Client: One arginine on this target draws a crowd: in the starting design an aromatic ring packs on it, an amide hydrogen-bonds to it and two acids pair with it. What are we looking at?

Consultant: The target is PTS sugar transporter subunit IIA from a Planctomycetota bacterium, possibly one domain of it. The binder is a minibinder of three helices. The structures and the outcomes here are all computed, not measured, so experiments could disagree.

Target sequence: MPMELVELLERGTVVLPLEARDKWEAIRTLTMSLVEAGKLPAERFEEVHRALVEREKELSTGMEKGIAVPHAGVDMPGEALGALGLAPQGIPFECLDGEPARIIFLMVTPKDKKLRHLRTLSTIVRVLAHEGLRRKLLECSSTEEVMRVLQEREEELLKEGGPWPGRRSPSS
Starting binder sequence: MEEEEESSFYKRSLIKLIRLKRKDGDSDSDEALDELEKAVKQNLGQDDPEVQKVFDKLDEMEQ

Predicted complex (target, then binder):
């Protein structure tokens, strides 16, 4: 079964705790964490970081309820990379509801898949919509615990149903 | 209720994400993004089939 957020973070990293004074430092730290984990080549850091900053300048990615989703498309092969930062203290991120961001899900995607980004971003916010999940994430003390919490949540959403590839009606 | 709050959060978040994506600018994607925003504003729910149909359309545009 595809576990989209779990797979994103397996290709990327989790930063716990994320220590940053503002959203620009948070974006830099999360981007560097991908380099430090060997998931992003070091020579790609400046290009990727610049893309994330420029996209964030166009319109803030701070949502509500402590969630931010900084993201950018870059020229890269393969699948998207995710970096999840958990900052219980809160980081200013110009969020819609005026609250600081505490769960910052950074995503880097292939530029030629820009519409697919929207489905993945939608999945991120859907997974994080549950207050209990957000609370559990902020109480985690290790990457392994974060991954288990996310896997359980994604399994719950799969049991609730929805469109699933495979057995579609041919009439449509 | 908690389910209604989650649905409202998802709807508001998705509308913001759609607006963020309009700045990537492609006239064909703009029409599909308009369709998605309309469907989201007309439906409440995290798994609404109308929302999923528009996502499938967007995915098909990228092949």
């Amino acid at each position: 079964m595809p576990m989209e957020l779990v797979e994103l973070l397996e290709r990327g990293t989790v930063v716990l705790p994320l220590e940053a004074r503002d959203k620009w430092e948070a974006i830099r730290t999360l981007t560097m964490s991908l380099v430090e984990a060997g998931k992003l080549p070091a020579e790609r850091f400046e290009e990727v970081h610049r893309a994330l900053v420029e996209r964030e300048k166009e319109l803030s990615t701070g949502m509500e309820k402590g969630i931010a989703v900084p993201h950018a498309g870059v020229d890269m092969p393969g699948e998207a990379l995710g970096a999840l930062g958990l900052a219980p203290q809160g980081i200013p991120f110009e969020c819609l509801d005026g609250e600081p961001a505490r769960i910052i899900f950074l995503m880097v995607t292939p530029k030629d898949k820009k519409l697919r980004h929207l489905r993945t971003l939608s999945t991120i916010v859907r997974v994080l919509a549950h207050e209990g999940l957000r609370r559990k994430l902020l109480e985690c003390s290790s990457t392994e615990e974060v991954m288990r919490v996310l896997q359980e949540r994604e399994e719950e959403l799969l049991k609730e149903g929805g469109p699933w590839p495979g057995r579609r009606s041919p009439s449509s | 209720m908690e389910e209604e709050e989650e649905s409202s959060f998802y709807k508001r978040s998705l509308i913001k994400l759609i607006r963020l994506k309009r700045k990537d600018g492609d006239s064909d994607s703009d029409e599909a993004l308009d369709e998605l925003e309309k469907a989201v504003k007309q439906n409440l729910g995290q798994d609404d089939p109308e929302v999923q149909k528009v996502f499938d359309k967007l995915d098909e545009m990228e092949q």

The arginine is the target's Arg119, met by the binder's Phe55, Gln52, Asp56 and Asp59, all on helix 3. Helix 1 covers a more nonpolar stretch around the target's Met63, Leu121 and Val125. The starting design is the first lead.

Client: Take Leu17→Lys on helix 1 with Glu62→Lys near the end of helix 3. What happens?

Consultant: Predicted binding is much weaker, so the current lead stays. Leu17 packs on the target's Met63, Leu121 and Val125. Glu62 packs on Lys113, Lys114 and Leu115, and its side chain hydrogen-bonds to the backbone of residues 114 to 116. The model finds no reliable placement for either lysine. Probably positive charge is unwelcome both among nonpolar side chains and beside lysines, but the pair can't be separated.

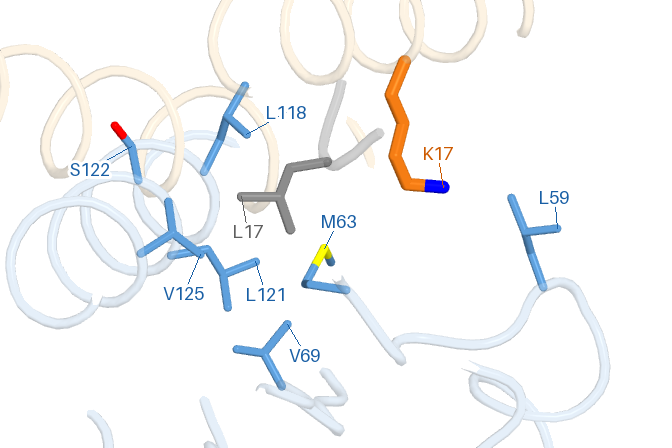
Leu17→Lys laid onto the earlier design's pose, with the old side chain gray, the new one orange and target residues including Met63, Leu121 and Val125 blue. The close-ups each come from a single predicted structure, whose polar contacts are dashed; the description keeps to bonds found in a majority of the models.

Client: And Glu5→Ile with Phe9→Tyr, both early in helix 1?

Consultant: This design ranks worse and is dropped. Glu5 forms a salt bridge with the target's Lys65; Ile5 has no steady contact. Tyr9 gains a hydrogen bond to Lys65 and still packs on Glu64, Lys65 and Ala129, but leaves Ile67. An uncharged isoleucine can't pair with lysine, which may be part of the cost.

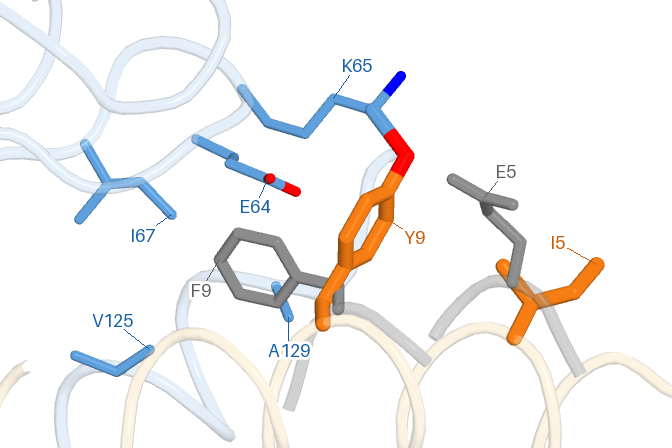
Glu5→Ile and Phe9→Tyr beside the target's Glu64, Lys65, Ile67, Val125 and Ala129.

Client: Next, three substitutions together: Glu6→Ser and Arg12→Trp on helix 1, and Asp47→Tyr in the loop before helix 3.

Consultant: It is expected to be a weaker binder, and the lead is unchanged. Glu6 packs on the target's Ala129 and His130, Arg12 pairs with Glu64, and Asp47 only grazes Arg126 and Gly161. None of the replacements is placed reliably. Tryptophan gives up the charge pairing with Glu64, a plausible but unisolated cause.

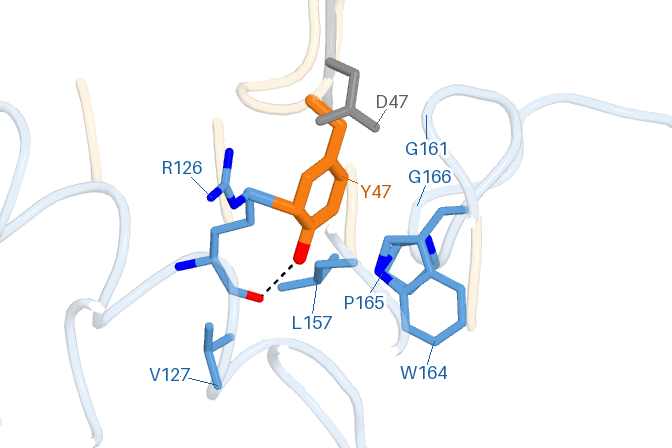
Asp47→Tyr near the target's Arg126, Gly161, Trp164 and Pro165.

Client: What about Glu6→Val with Leu14→Asn, again on helix 1?

Consultant: Together they are predicted to be very harmful, so neither is kept. Glu6 has the contacts just described, while Leu14 lightly touches the target's Leu118 and Ser122. Again no trustworthy pose emerges. Asparagine's polarity may suit the neighborhood of Leu118 poorly, though valine could equally be to blame.

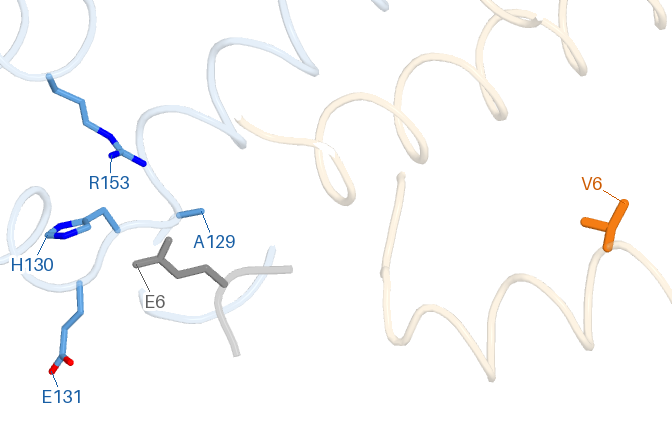
Glu6→Val laid onto the earlier design's pose, near the target's Ala129, His130, Glu131 and Arg153.

Client: Try Glu6→Lys and Tyr10→Gln on helix 1, plus Leu58→Met on helix 3.

Consultant: The trio is predicted to be harmless but no improvement, and the lead stands. Lys6 merely grazes Ala129. Tyr10 hydrogen-bonds to the target's Ser122 and packs on Val125 and Arg126; Gln10 keeps only Arg126. Met58 stays on Leu115, as Leu58 does. Elsewhere, the binder's Asp26 gains a salt bridge with the target's Lys114, which may offset the losses.

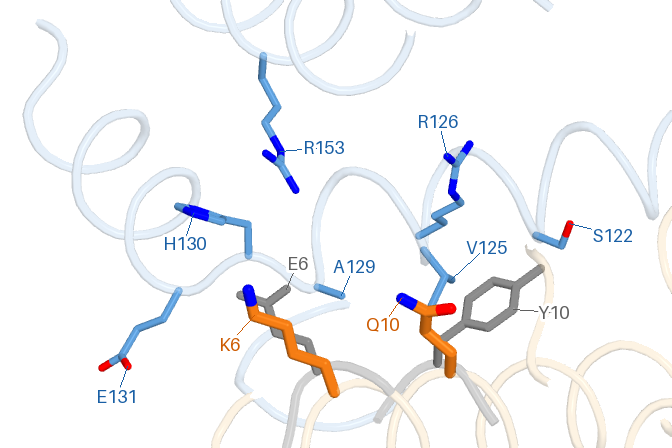
Glu6→Lys and Tyr10→Gln near the target's Ser122, Val125, Arg126, Ala129 and His130.

Client: Now two swaps of acid for acid: Glu5→Asp on helix 1 and Asp56→Glu on helix 3.

Consultant: Predicted binding is about level, and the lead is retained. Asp5 keeps the salt bridge with the target's Lys65 but not the packing. Glu56 loses Asp56's steady pairing with Arg119. The binder's Asp59 still pairs with that arginine, which may cushion the loss.

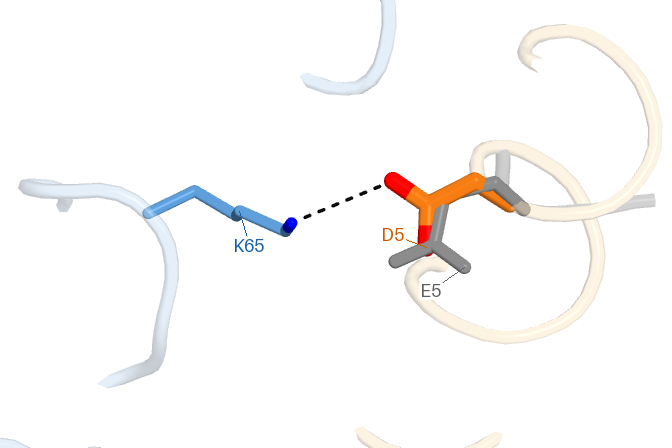
Glu5→Asp beside the target's Lys65.

Client: Consider Arg19→Lys on helix 1 with Gln46→His in the loop before helix 3.

Consultant: Predicted binding is much stronger, and this design becomes the current lead. Arg19 has no steady contact, whereas Lys19 packs on the target's Leu59. Gln46 packs only on Arg126; His46 keeps that and adds packing and hydrogen bonds to Ser122 and Thr123. Those polar contacts are a likely source of the gain, though Lys19 may share in it.

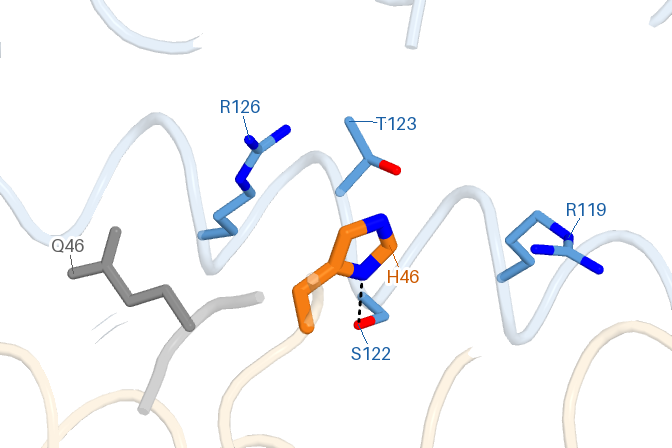
Gln46→His, with the old binder laid onto the new pose, near the target's Arg119, Ser122, Thr123 and Arg126.

Client: From that lead, Phe9→Asn and His46→Tyr?

Consultant: The design ranks far worse, and the lead holds. Phe9 now packs on the target's Glu64, Lys65, Ile67, Val125 and Ala129; Asn9 keeps only Lys65. Tyr46 leaves Ser122, Thr123 and Arg126 for Arg119, Pro163 and Trp164. A small polar side chain is probably a poor filler for Phe9's largely nonpolar site, but Tyr46 may matter as much.

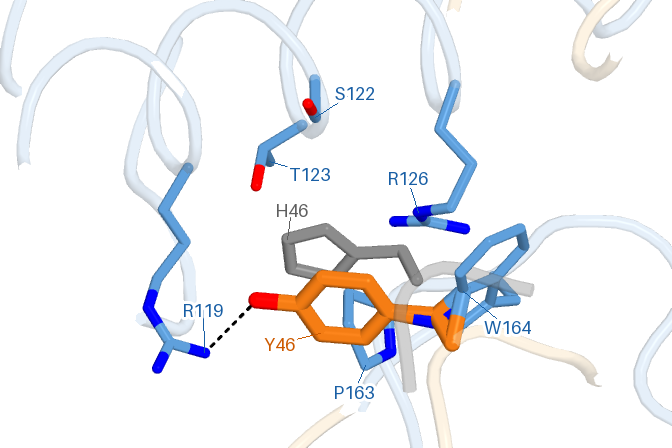
His46→Tyr near the target's Arg119, Ser122, Thr123, Arg126, Pro163 and Trp164.

Client: How do Glu3→Val, near the start of helix 1, and Asp24→Trp, near its end, fare?

Consultant: No real change is predicted, so the lead remains. Glu3 grazes the target's Ser169, and Val3 grazes Trp164 and Pro165. Asp24 pairs with Arg55 despite having Glu58 nearby. Trp24 instead packs on Arg55 and Lys114, and that broad contact may make up for the lost charge.

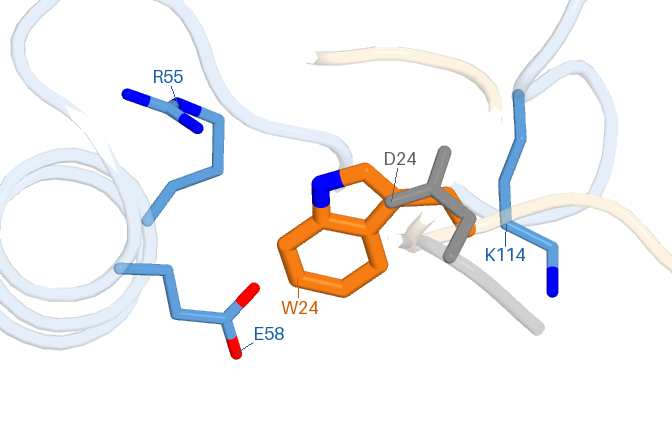
Asp24→Trp near the target's Arg55, Glu58 and Lys114.

Client: On helix 3, Asp59→Glu and Glu62→Gln?

Consultant: This pair is predicted to be helpful, and it is the new lead. Glu59 keeps Asp59's packing on the target's Arg116 and its salt bridge with Arg119. Gln62 still packs on Lys113 and Leu115 and bonds to the backbone of 114 and 115, but no longer to that of 116. The binder's Glu2 gains a hydrogen bond to His130. These contacts don't clearly explain the improvement.

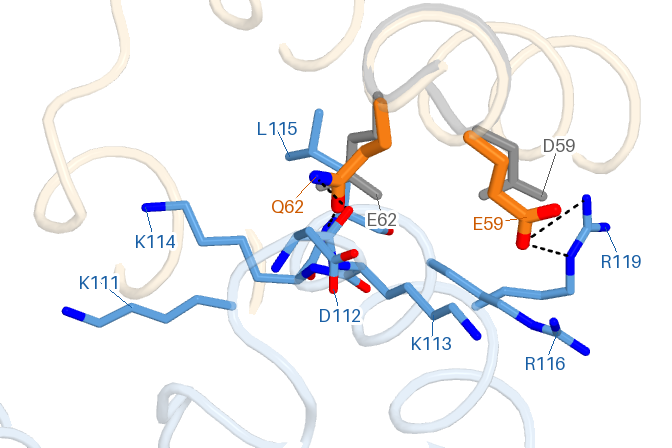
Asp59→Glu and Glu62→Gln near the target's Lys113, Lys114, Leu115, Arg116 and Arg119.

Client: Then Arg12→Lys, Leu17→Lys and Asp47→Glu in one design?

Consultant: It is expected to be a far weaker binder, and the lead stays put. Arg12 pairs with the target's Glu64, Leu17 packs on Met63 and Leu121, and Asp47 now pairs with Arg126. The model places none of the three newcomers with confidence. Lys17 again puts a charge among nonpolar side chains, the likeliest problem, though not an isolated one.

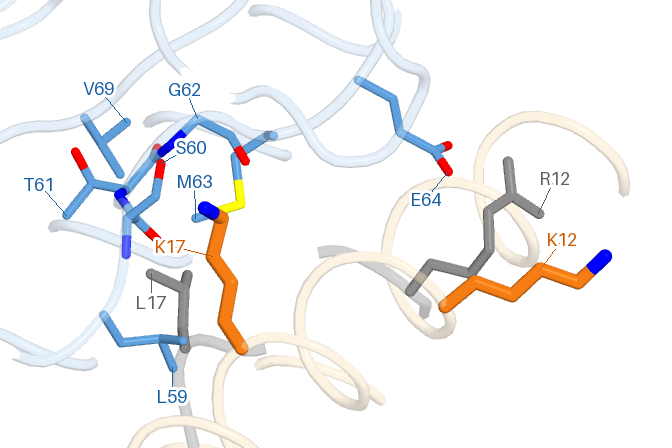
Arg12→Lys and Leu17→Lys laid onto the earlier design's pose, near the target's Leu59, Met63 and Glu64.

Client: Glu2→Lys at the start of helix 1, with Leu36→Ala on helix 2?

Consultant: Much weaker predicted binding, so the lead survives. Lys2 loses the hydrogen bond to the target's His130, and Ala36 loses Leu36's packing on Leu118. Contacts made by Tyr10, Lys19 and His46 thin out too. Alanine is probably too small to fill leucine's place, but Lys2 may contribute.

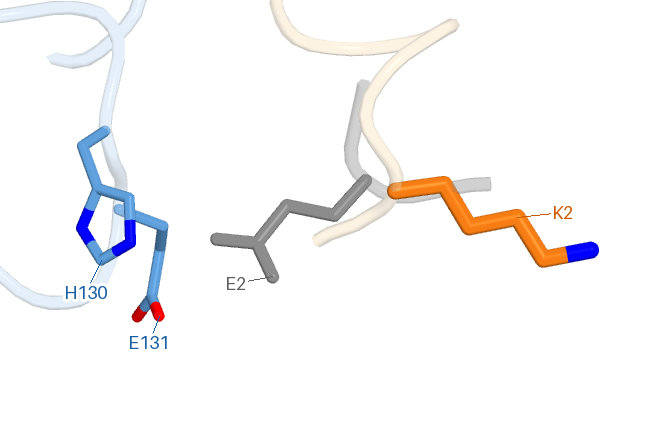
Glu2→Lys near the target's His130 and Glu131.

Client: And Tyr10→Trp with Leu20→Ile, both on helix 1?

Consultant: They look harmless: predicted binding barely moves, and the lead is kept. Trp10 still hydrogen-bonds to the target's Ser122 and packs on Val125 and Arg126, but leaves Trp164. Ile20 keeps Arg55 and Leu59 and adds Thr61. Both swaps preserve the character of the side chain, which may be why little changes.

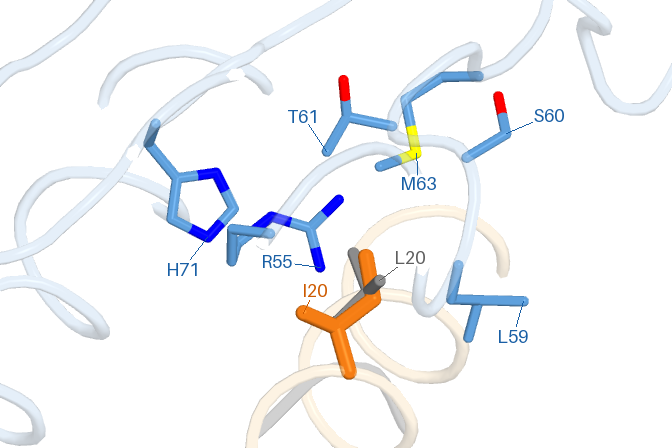
Leu20→Ile near the target's Arg55, Leu59, Thr61 and Met63.

Client: What of Glu2→Arg with His46→Gln?

Consultant: This design ranks far worse and goes no further. Arg2 exchanges the hydrogen bond to the target's His130 for a salt bridge with Glu131. Gln46 keeps the hydrogen bonds to Ser122 and Thr123, losing only its packing on Thr123. So modest a change in contacts doesn't explain so large a drop.

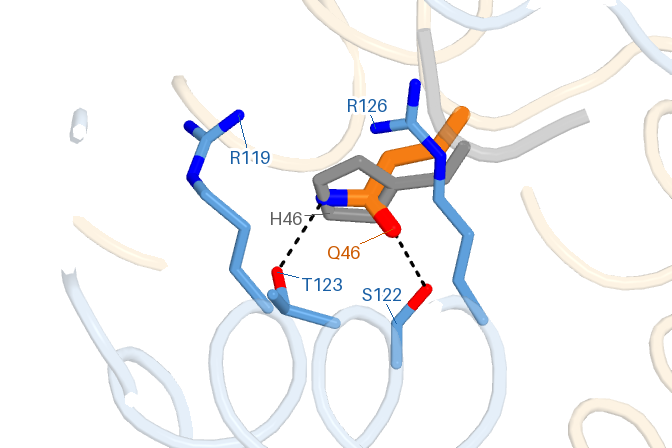
His46→Gln near the target's Arg119, Ser122, Thr123 and Arg126.

Client: His46→Ala, then, with Asp48→Gln two positions along the loop?

Consultant: Very harmful, by the predictions, and the lead is untouched. Ala46 loses every steady contact with the target's Ser122, Thr123 and Arg126. Gln48 grazes Pro163, where Asp48 has no steady contact. The binder's Asp47 also loses its salt bridge with Arg126. Alanine has no polar group to replace histidine's hydrogen bonds, a likely part of the cost.

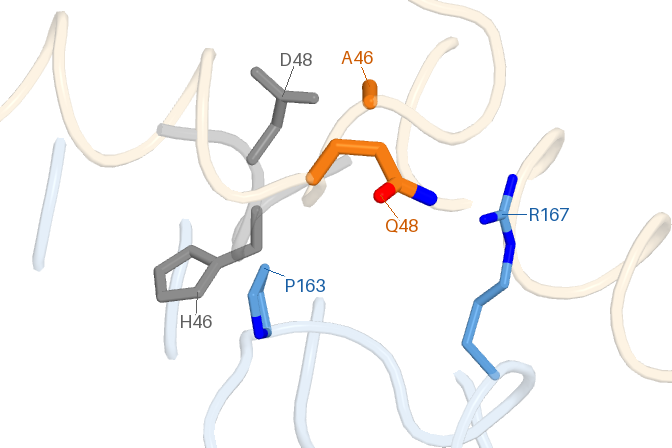
His46→Ala and Asp48→Gln, with the old binder laid onto the new pose, near the target's Pro163 and Arg167.

Client: Ser7→Val on helix 1 with Asp48→Glu?

Consultant: Predicted binding is much weaker again, and the lead persists. Yet Val7 stays on the target's Trp164, as Ser7 does, and Glu48 newly packs there. The damage shows elsewhere: Glu2, Lys23 and Ser29 lose contacts, and the binder's Arg12 ends up near the target's Lys65. That repulsion may contribute, but the local contacts don't account for the fall.

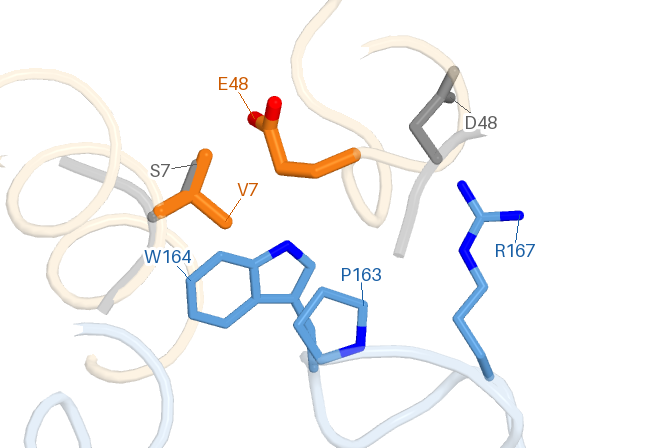
Ser7→Val and Asp48→Glu near the target's Pro163, Trp164 and Arg167.

Client: Phe9→Ile beside Tyr10→Trp?

Consultant: The two are predicted to be neutral, so the lead doesn't change. Ile9 keeps the target's Lys65 and Ala129 but leaves Glu64, Ile67 and Val125. Trp10 again holds Ser122, Val125 and Arg126. Isoleucine is still nonpolar, which may be why this site accepts it.

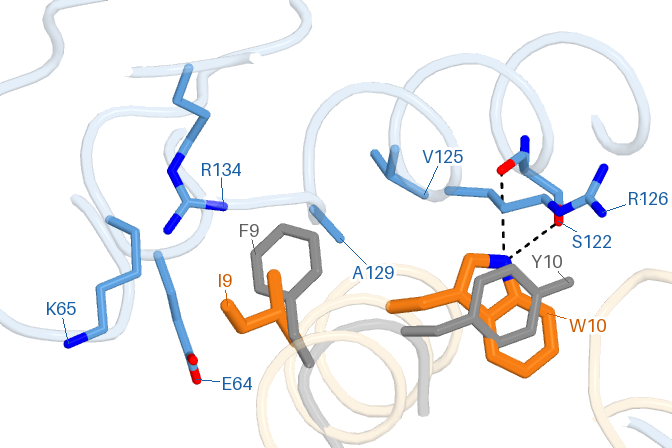
Phe9→Ile and Tyr10→Trp near the target's Lys65, Ser122, Val125, Arg126 and Ala129.

Client: Leu14→Met and Lys23→Leu on helix 1, with Asp47→Glu in the loop?

Consultant: This design is expected to be a stronger binder and takes over as the lead. Met14 packs on the target's Ser122, as Leu14 does. Leu23 only grazes Glu58 and Leu59, where Lys23 packs. Glu47 keeps the salt bridge with Arg126 and adds packing on it and on Gly162. Glutamate's extra length may help there, but the credit can't be assigned.

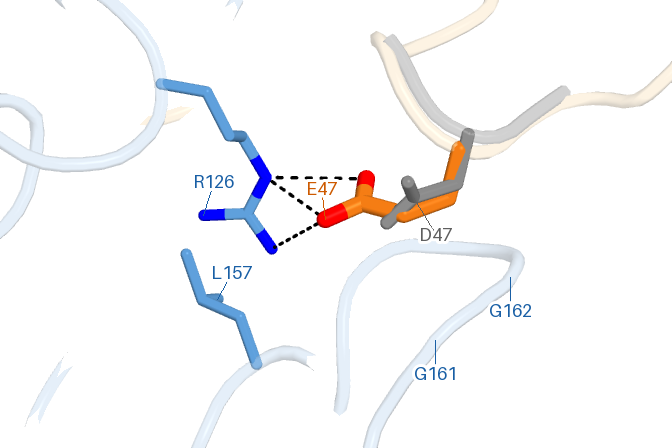
Asp47→Glu near the target's Arg126, Leu157, Gly161 and Gly162.

Client: From there, Glu3→Lys with Tyr10→Gln?

Consultant: It ranks worse, and the lead is kept. Glu3 now packs on the target's Pro165 and Gly166; Lys3 has no steady contact. Gln10 stays on Val125 and Arg126 but loses Tyr10's hydrogen bond to Ser122 and its packing on Trp164. The missing aromatic ring may hurt, though Gln10 was harmless in an earlier combination.

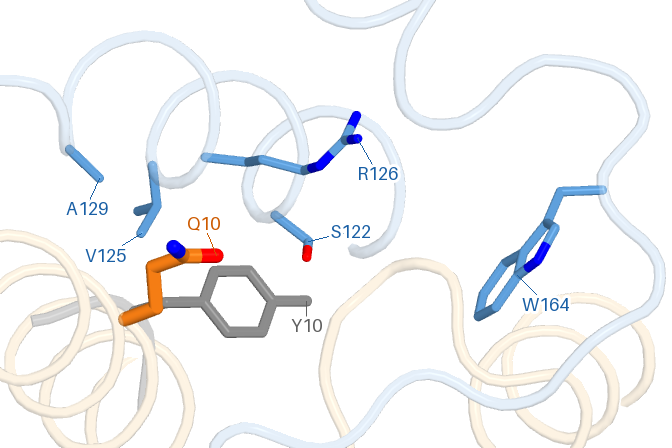
Tyr10→Gln near the target's Ser122, Val125, Arg126, Ala129 and Trp164.

Client: Which design is the overall best?

Consultant: The one with Leu14→Met, Lys23→Leu and Asp47→Glu added to the earlier gains at 19, 46, 59 and 62. It is predicted to bind much more strongly than the starting design.

Final binder sequence: MEEEEESSFYKRSMIKLIKLKRLDGDSDSDEALDELEKAVKQNLGHEDPEVQKVFDKLEEMQQ

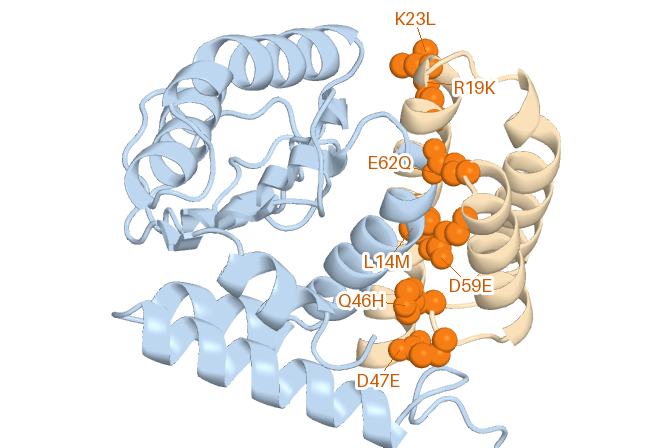
The whole final complex, with the target pale blue, the binder pale orange and the side chains that differ from the start shown as orange spheres.

Client: So what does this target want from a binder?

Consultant: The predictions favor a nonpolar face on helix 1. Position 17 wants leucine against Met63 and Leu121; both designs with lysine there collapse. Position 9 wants a nonpolar side chain: phenylalanine serves, isoleucine is tolerated, and the designs with tyrosine or asparagine fall. Position 10 suits tyrosine or tryptophan, with glutamine a mixed case. On helix 2, Leu36 covers Leu118, and alanine looks too small.

The target's arginines want acids: position 47 for Arg126, and 56 and 59 for Arg119, with Gln52 and Phe55 alongside. Arg12 answers the target's Glu64. At 46, histidine is favored for Ser122 and Thr123, since the designs with tyrosine, glutamine or alanine all drop sharply. At 62, glutamine or glutamate can bond to the target's backbone.

Avoid lysine at 17 and 62, positive charge at 2, and small or polar replacements at nonpolar contacts. Most of these substitutions were made in company, so each is a strong hint, not an isolated proof.